# Mutating an antibody Fv against a Mor domain protein

The target is a Mor transcription activator domain-containing protein from Campylobacterales.

Target sequence: MAAVTNYDLFEELFNFIKNPDVEITDVIKEHGGSSLYIPSYKTTFRNDEICEEYKRRLGEKRLSKKLAKQYGLSEAQILLITKPLREPSLF

Starting Fv, numbered sequentially along each chain: VH: EVQLVQSGAEVKKPGESLKISCKGSGYNFIFYWIGWVRQMPGKGLEWMGIIQPGISDIRYSPSFQGQVTISADKSITTAYLQWSSLKASDTAMYYCARSSDPNDDDVHILWGQGTLVTVSS VL: DIVMTQTPLSSPVTLGQPASISCRSSQSLLDSDGDNDLSWLQQRPGQPPRLLIYEASNRLSGVPDRFSGSGAGTDFTLKISRVEAEDVGVYYCMQTLDDLATFGGGTKVEIK

The two are predicted to dock like this:
Amino acid sequence: MAAVTNYDLFEELFNFIKNPDVEITDVIKEHGGSSLYIPSYKTTFRNDEICEEYKRRLGEKRLSKKLAKQYGLSEAQILLITKPLREPSLF
Amino acid sequence: EVQLVQSGAEVKKPGESLKISCKGSGYNFIFYWIGWVRQMPGKGLEWMGIIQPGISDIRYSPSFQGQVTISADKSITTAYLQWSSLKASDTAMYYCARSSDPNDDDVHILWGQGTLVTVSS
Amino acid sequence: DIVMTQTPLSSPVTLGQPASISCRSSQSLLDSDGDNDLSWLQQRPGQPPRLLIYEASNRLSGVPDRFSGSGAGTDFTLKISRVEAEDVGVYYCMQTLDDLATFGGGTKVEIK
């Protein structure tokens, strides 16, 4: 897996605080003492960019590895992001 | 769910034409390479060629260039292997195979069941 | 063309004993990302081939751990730690470095 992104950290926090049993002191215990910013709309939707490149560069050998390096993600993350493109068409 | 289903066994005479098929189902056909592998009786495996149906990129092994035609029909998610004039030496089992990584044409392979082609006078 | 050479041609083994299959390539299979682009396939009698090992040593999910791959560059080995009756068949190495792969000649594993 590539480096943990700010989006990954934001998503982790978001999922944690969705639990109605979590108190603010729990949040401070689990996530306190660090810096985190709310990601921009553009960076949040990087997955659309990855899917567009995947379609445009179809047939390139090792494309999933290349995209992983380009976007700082793991190959498994690229394959997960692009999986809907490879599913059967729905009508 | 995901599978490659090949056409049935063929018994042919030398000089006849033949087109065998490999139907992919359970996945988006245009995102994967499909290849053809020959196995002559009692012999090993040989790649014949590969096709990327989404961009119509076809690549042949040098031994098979000009000997067979590889094609695909995206509308019915089917790849084809075809001879214009069969020889007795074309007697073999023919497998189609799909890569499991759509952009890595030879790493993880899903295989069809095989099509036996017998060419005898 | 990358030529793949397998030894032995035939490997009769006693049930429960190990088997070892060698594969040598005419040039290094190390790719620009540092992976060895070598796969091992198994073909049981009357069946299509199936993948066992990719990138020299990575076992595919569902493949028993008695199968292991090793090696780098030009020399690779598939080992079966304890051969079972279901392991009878022909084993192929396959280079995946080139755009179109090539197979080794195969090694028949059988119970003696």

All structures and binding outcomes here are computed predictions, untested by experiment.

## Step 1: heavy-chain P102S and D104L

Both mutations fall in CDR-H3, where Pro102 rests against target Arg86 and Asp104 just grazes target Arg62. With the pair in place, predicted binding goes up relative to the starting design, and this variant becomes the current lead.

Neither new residue makes a steady target contact, though light-chain Leu97 gains a backbone hydrogen bond to target Lys61. Losing the proline may let the loop settle differently, but the two mutations' effects cannot be separated.

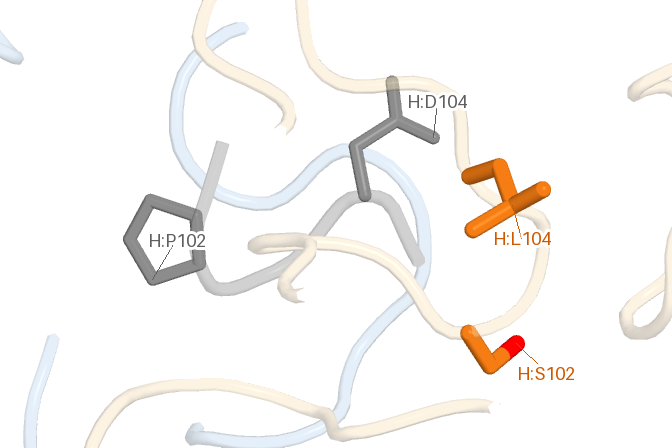
Heavy-chain P102S and D104L, with the old binder overlaid on the new pose, old side chains gray, new ones orange, and no target residue (blue in other close-ups) near enough to draw. Here and below, any dashes link polar atoms that lie close in one sampled model; the description keeps to bonds found in a majority of the models.

## Step 2: heavy-chain Q52M and light-chain D37Y

Gln52 in CDR-H2 packs against target Leu58, and Asp37 in CDR-L1 forms a salt bridge with target Arg62. Replacing both makes the modelled hold on the target far looser.

The Fv docks differently, with Met52 against target Ala76 and Tyr37 against target Arg62. Both original contacts change at once, so this step alone cannot assign the loss.

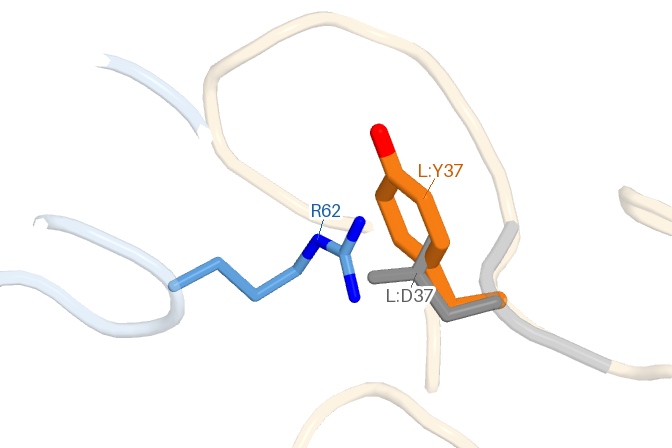
Light-chain D37Y beside target Arg62, with the old binder overlaid on the new pose.

## Step 3: light-chain T96D

Thr96 in CDR-L3 makes a backbone hydrogen bond to target Lys61. If it becomes aspartate, the Fv is predicted to bind less strongly.

Asp96 does form a salt bridge with target Lys61 and a backbone hydrogen bond to target Arg62. However, light-chain Asp31 loses its salt bridge to that arginine, and heavy-chain Asp101 comes off the lysine. The new charge pair seems to cost more in neighbouring contacts than it returns.

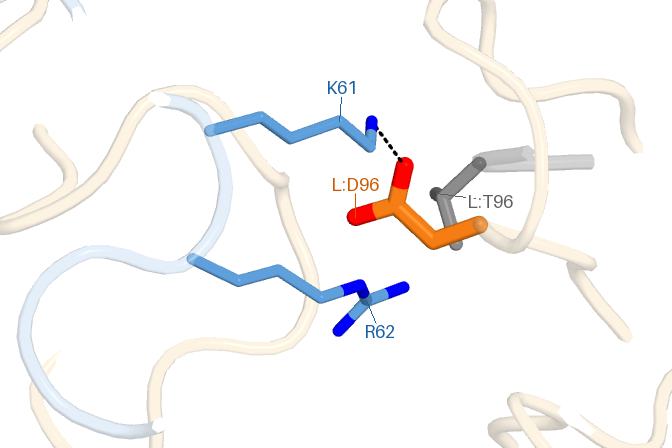
Light-chain T96D with target Lys61 and Arg62.

## Step 4: heavy-chain Q52M

This time Gln52, which lies against target Leu58, changes alone. Computed binding is sharply down from the current lead.

No reliable docking emerges. Methionine is similar in size to glutamine but lacks its amide, so that polar group may help organize this part of the site. Q52M could by itself account for the loss in step 2.

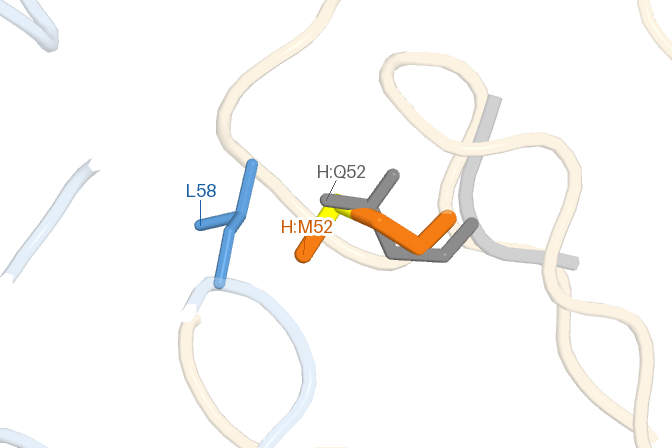
Heavy-chain Q52M with target Leu58.

## Step 5: heavy-chain Y27V

Tyr27 in CDR-H1 only brushes target Arg86, Glu87 and Pro88. Changing it to valine leaves the predicted hold much looser.

The variant has no well-defined placement on the target, which such light contacts hardly explain. The ring may instead support the loop that presents heavy-chain Asn28 and Phe31, a job a small, branched side chain would do poorly.

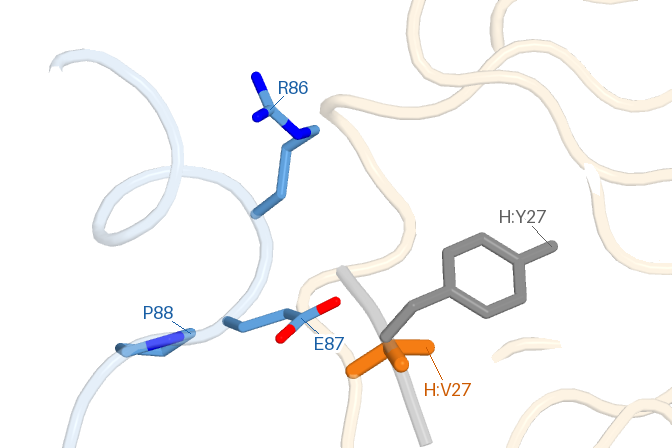
Heavy-chain Y27V with target Arg86, Glu87 and Pro88.

## Step 6: heavy-chain R59A and light-chain D37P

Arg59 in CDR-H2 makes glancing contact with target Gly59, while light-chain Asp37 pairs with target Arg62. With alanine and proline in their places, the Fv is expected to bind far less strongly.

The complex is too uncertain to read contacts from. Proline removes a carboxylate and may distort CDR-L1, but trimming the heavy-chain arginine could also contribute.

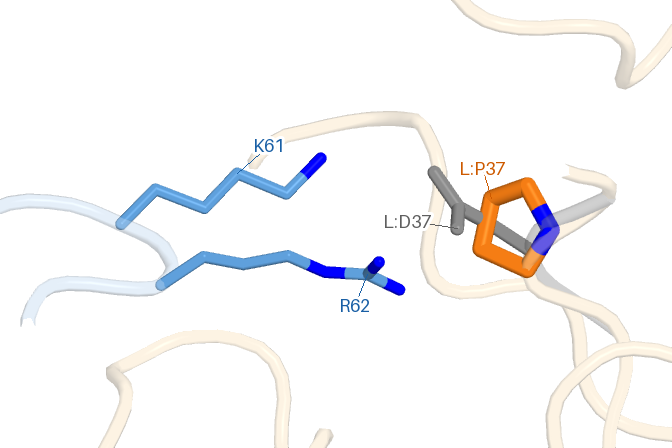
Light-chain D37P near target Lys61 and Arg62, with the variant overlaid on the earlier design's pose.

## Step 7: heavy-chain N103D and light-chain D33S

In the current lead, Asn103 of CDR-H3 just reaches target Lys61, and Asp33 of CDR-L1 forms a salt bridge with target Lys69. The two mutations bring predicted binding down.

Asp103 gains a salt bridge with target Lys61, while Ser33 has no lasting partner on the target. One ion pair is traded for another, and the original may be the more useful, although neither mutation is tested alone.

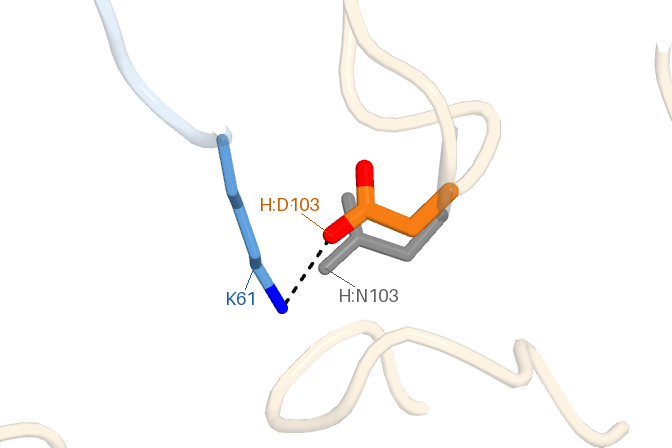
Heavy-chain N103D with target Lys61.

## Step 8: light-chain D37W and D98Y

Two light-chain acids become aromatics: Asp37, the partner of target Arg62, and Asp98 in CDR-L3, which skims target Lys61. The modelled hold is neither appreciably tighter nor looser, and the current lead stays.

In a different pose, Trp37 lies against target Arg62, Lys65 and Lys66, and Tyr98 against target Lys61. Long basic side chains offer good surfaces for rings, and that packing may roughly repay the lost salt bridge.

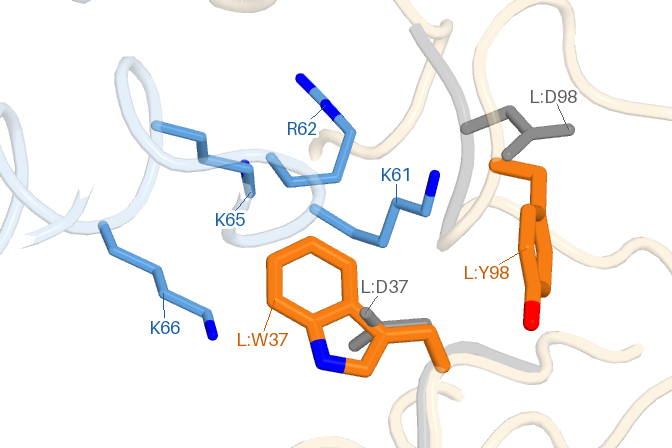
Light-chain D37W and D98Y with target Lys61, Arg62, Lys65 and Lys66, the old binder overlaid on the new pose.

## Step 9: light-chain D98E

Asp98, at the fringe of target Lys61, grows by a methylene and keeps its charge. So edited, the Fv is predicted to bind less strongly.

Glu98 engages the lysine no better. Heavy-chain Asn103 replaces heavy-chain Asp101 in packing against it, and heavy-chain Tyr32 loses its hydrogen bond to target Arg86. The effect looks indirect, with no clear local cause.

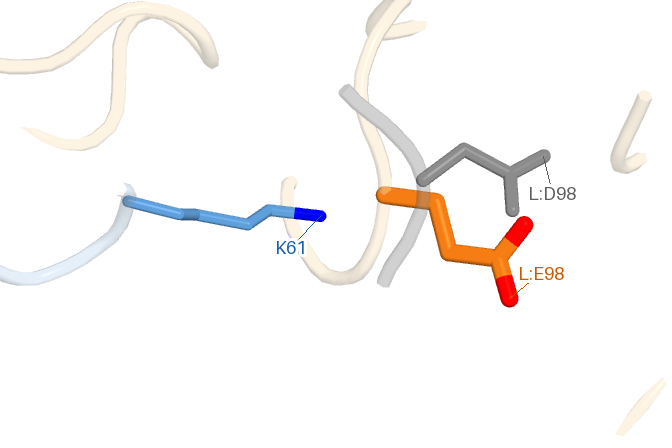
Light-chain D98E with target Lys61.

## Step 10: heavy-chain Y32F

Tyr32 in CDR-H1 both packs against target Arg86 and hydrogen-bonds to it. Removing its hydroxyl sends computed binding up, and Y32F joins the current lead.

Phe32 keeps the packing and gives up the hydrogen bond. The ring therefore appears to be the useful part, and the hydroxyl may not have repaid the cost of shedding its water.

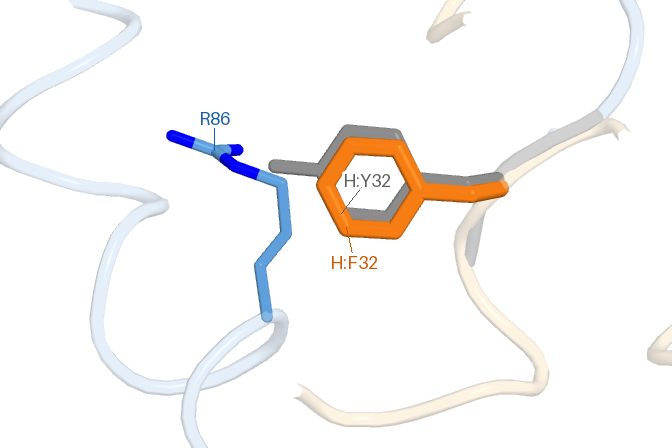
Heavy-chain Y32F with target Arg86.

## Step 11: heavy-chain G26L

Gly26, at the start of CDR-H1, lightly contacts target Pro88. Leucine here makes the predicted hold far looser.

Leu26 finds no stable target contact, and heavy-chain Asp101 shifts its packing from target Lys61 to Arg62. Glycine allows backbone angles that other residues resist, so the loop may need that freedom.

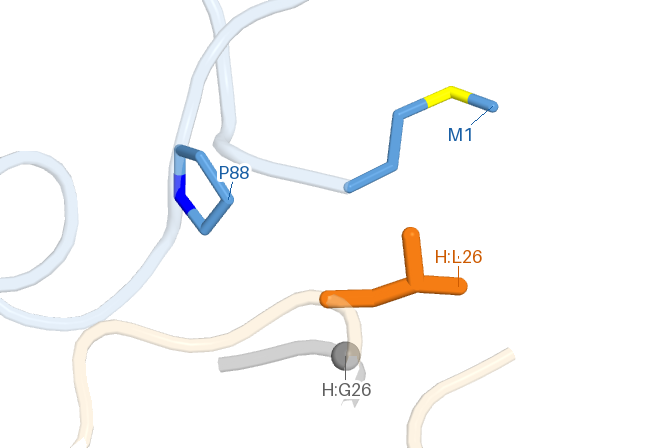
Heavy-chain G26L with target Met1 and Pro88.

## Step 12: heavy-chain F32H and light-chain L97N

Heavy-chain Phe32 sits against target Arg86, and Leu97 in CDR-L3 makes a backbone hydrogen bond to target Lys61. If both become polar in this way, the Fv is expected to bind much less strongly.

No convincing bound arrangement is found. Histidine may be a poorer partner for the arginine, or asparagine may unsettle CDR-L3, and this pair cannot tell us which.

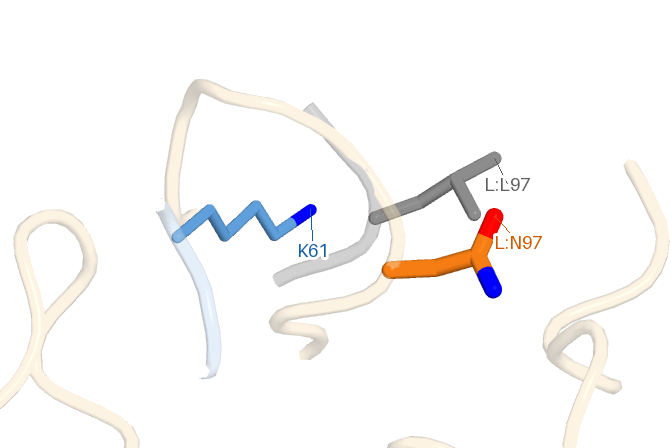
Light-chain L97N with target Lys61.

## Step 13: heavy-chain Y27K and N103Q

Both old residues are marginal contacts, Tyr27 with target Arg86 through Pro88 and Asn103 with target Lys61. With lysine and glutamine there, predicted binding drops steeply from the current lead.

The Fv cannot be placed with confidence. That fits a supporting role for the Tyr27 ring, and lysine also brings positive charge near target Arg86, but N103Q may share the responsibility.

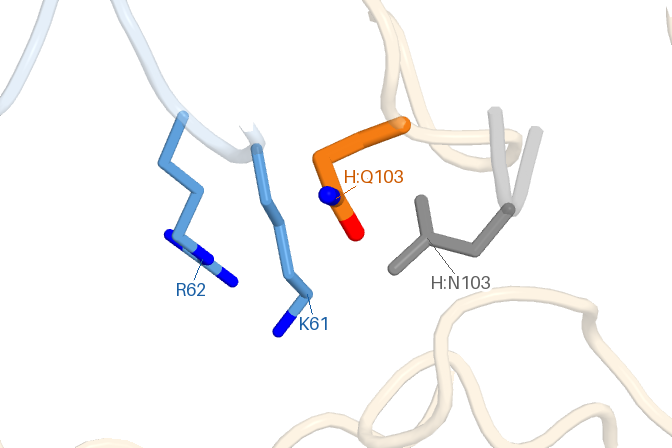
Heavy-chain N103Q near target Lys61 and Arg62, with the variant overlaid on the earlier design's pose.

## Step 14: heavy-chain Y27V

This mutation returns, now alongside heavy-chain Phe32, with Tyr27 still only skirting target Arg86, Glu87 and Pro88. The modelled hold is again far looser.

Once more the docking is unresolved. Getting the same result in both backgrounds strengthens the inference that Tyr27 matters for the shape of CDR-H1.

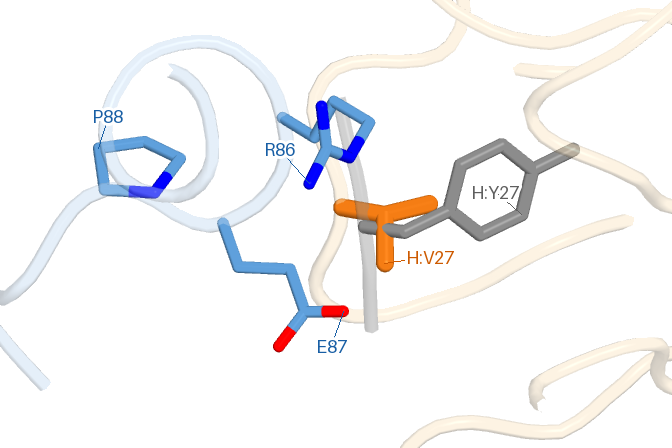
Heavy-chain Y27V beside target Arg86, Glu87 and Pro88.

## Step 15: heavy-chain G26F and light-chain D31P

Heavy-chain Gly26 grazes target Pro88, and Asp31 in CDR-L1 forms a salt bridge with target Arg62. With both mutated, the Fv is predicted to bind less strongly.

Phe26 and Pro31 make only faint contact with those same partners. Salt bridges also disappear between heavy-chain Asp105 and target Arg62, and between light-chain Asp35 and target Lys65. The thinner charge network is a plausible cause, though losing the glycine may matter too.

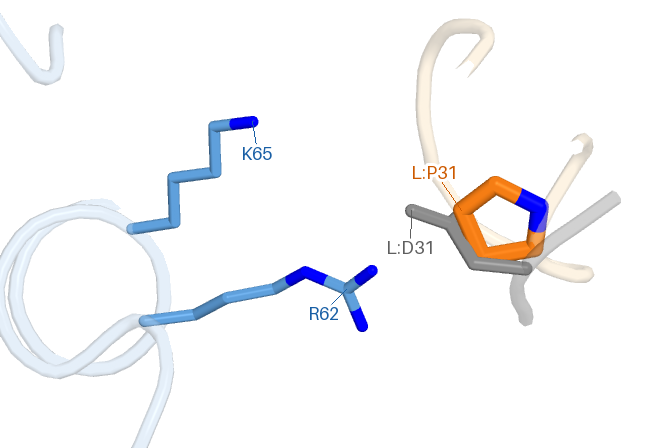
Light-chain D31P with target Arg62 and Lys65.

## Step 16: heavy-chain W33K and D101I

Trp33 in CDR-H1 covers target Gly59, while Asp101 in CDR-H3 packs against target Lys61 and hydrogen-bonds to the backbone of target Arg62. These mutations take computed binding far below the current lead.

The pose shifts, leaving Lys33 scarcely in reach of target Gly59 and Ile101 brushing target Leu79 and Arg86. Heavy-chain Asp105 also loses its salt bridge to target Arg62. Either mutation could weaken the grip on this basic loop, one by swapping a flat ring for a positive charge, the other by removing a hydrogen-bond acceptor.

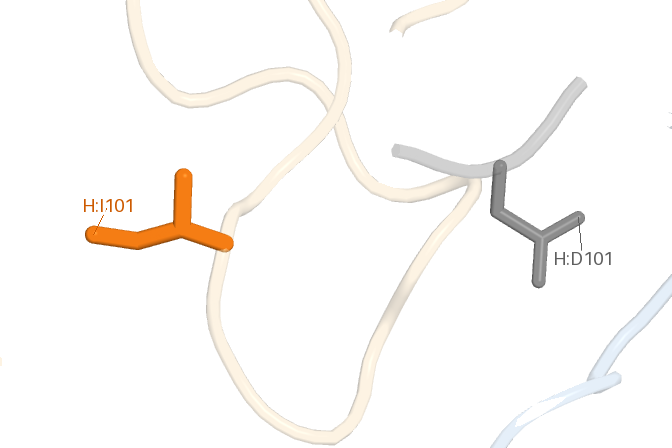
Heavy-chain D101I, with the old binder overlaid on the new pose and no target residue near enough to draw.

## Step 17: light-chain D37Y and T96D

Asp37 pairs with target Arg62, and Thr96 now only skims target Lys61 and Arg62. Changing them together makes the predicted hold far tighter, and both enter the current lead.

Tyr37 packs against target Arg62 and hydrogen-bonds to target Lys65. Asp96 makes a salt bridge with target Lys61 and a backbone hydrogen bond to target Arg62. Heavy-chain Asp101 moves its packing onto target Arg62 and Leu63, bonding to the latter's backbone, while heavy-chain Asp105 loses its salt bridge.

T96D alone was unfavorable in step 3, before Y32F, and D37Y was seen only with the damaging Q52M. The two may cooperate, moving a negative charge toward the lysine while giving the arginine a ring to lie on, but without D37Y alone the credit cannot be divided.

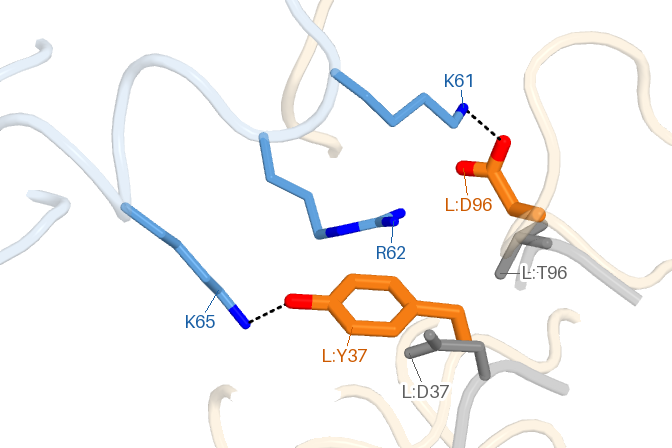
Light-chain D37Y and T96D with target Lys61, Arg62 and Lys65.

## Step 18: heavy-chain F31Y and light-chain L97I

Phe31 in CDR-H1 nestles among target Tyr54, Lys55, Leu58 and Leu85, and light-chain Leu97 now makes its backbone hydrogen bond to target Arg62. With both mutations, the Fv is expected to bind about as strongly, so the current lead stays.

Tyr31 keeps the same packing and adds target Arg86, while Ile97 retains the backbone bond. These conservative swaps appear to preserve what each position supplies.

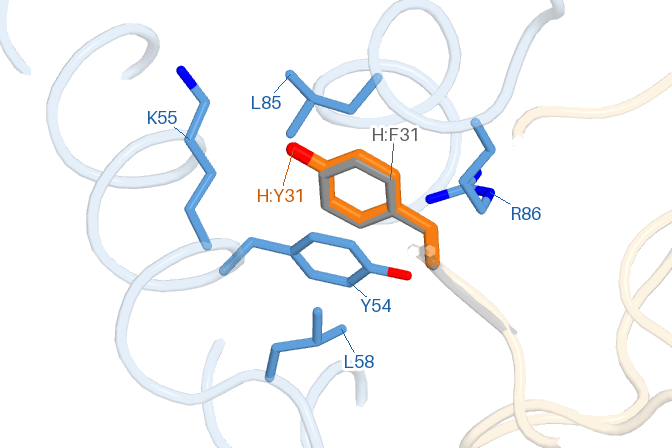
Heavy-chain F31Y with target Tyr54, Lys55, Leu58, Leu85 and Arg86.

## The final design

The best design comes from step 17 and is predicted to bind far better than the start, with a confidently modelled interface. It carries heavy-chain Y32F, P102S and D104L, and light-chain D37Y and T96D.

Final sequence: VH: EVQLVQSGAEVKKPGESLKISCKGSGYNFIFFWIGWVRQMPGKGLEWMGIIQPGISDIRYSPSFQGQVTISADKSITTAYLQWSSLKASDTAMYYCARSSDSNLDDVHILWGQGTLVTVSS VL: DIVMTQTPLSSPVTLGQPASISCRSSQSLLDSDGDNYLSWLQQRPGQPPRLLIYEASNRLSGVPDRFSGSGAGTDFTLKISRVEAEDVGVYYCMQDLDDLATFGGGTKVEIK

Both residues introduced in step 1 now touch the target: Ser102 hydrogen-bonds to target Glu75, and Leu104 packs against target Glu75, Ala76 and Leu79.

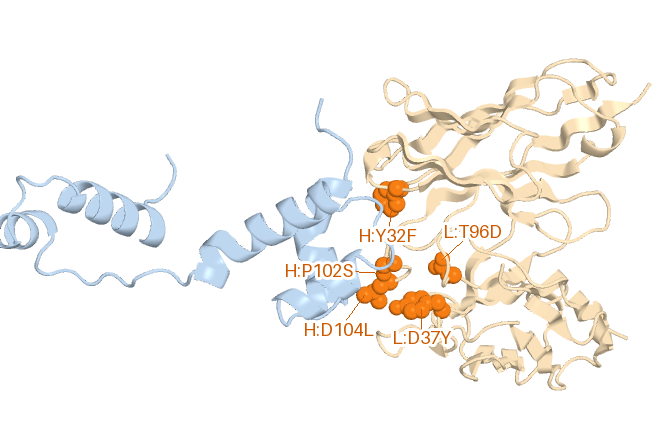
The whole final complex, with the target pale blue, the binder pale orange, and side chains that differ from the start as orange spheres.

## What this target wants from a binder

At target Lys61, Arg62 and Lys65, the predictions favor well-placed acids combined with an aromatic ring: light-chain Asp31, Asp35, Glu55 and Asp96, together with Tyr37. Heavy-chain Asp101 adds hydrogen bonds to target Leu63 and Ser64. An extra salt bridge is not enough if it displaces its neighbours.

In the heavy chain, they favor an aromatic at 31 for the patch around target Leu58 and Leu85, phenylalanine at 32 against target Arg86, and keeping Trp33 and Gln52 at target Gly59 and Leu58. Asn28 bonds to the target backbone, Leu104 and Val107 cover target Leu79, and Asp106 pairs with target Lys83, though none of these last four is tested in isolation.

The clearest things to avoid are heavy-chain Q52M, Y27V and G26L, each of which sharply lowers predicted binding alone. Prolines in CDR-L1 and polar replacements for the contacting rings are also suspect, though they appear only in paired mutations. Heavy-chain Gly26 and Tyr27 hardly touch the target, yet the predictions favor keeping both, probably because they shape a loop that does.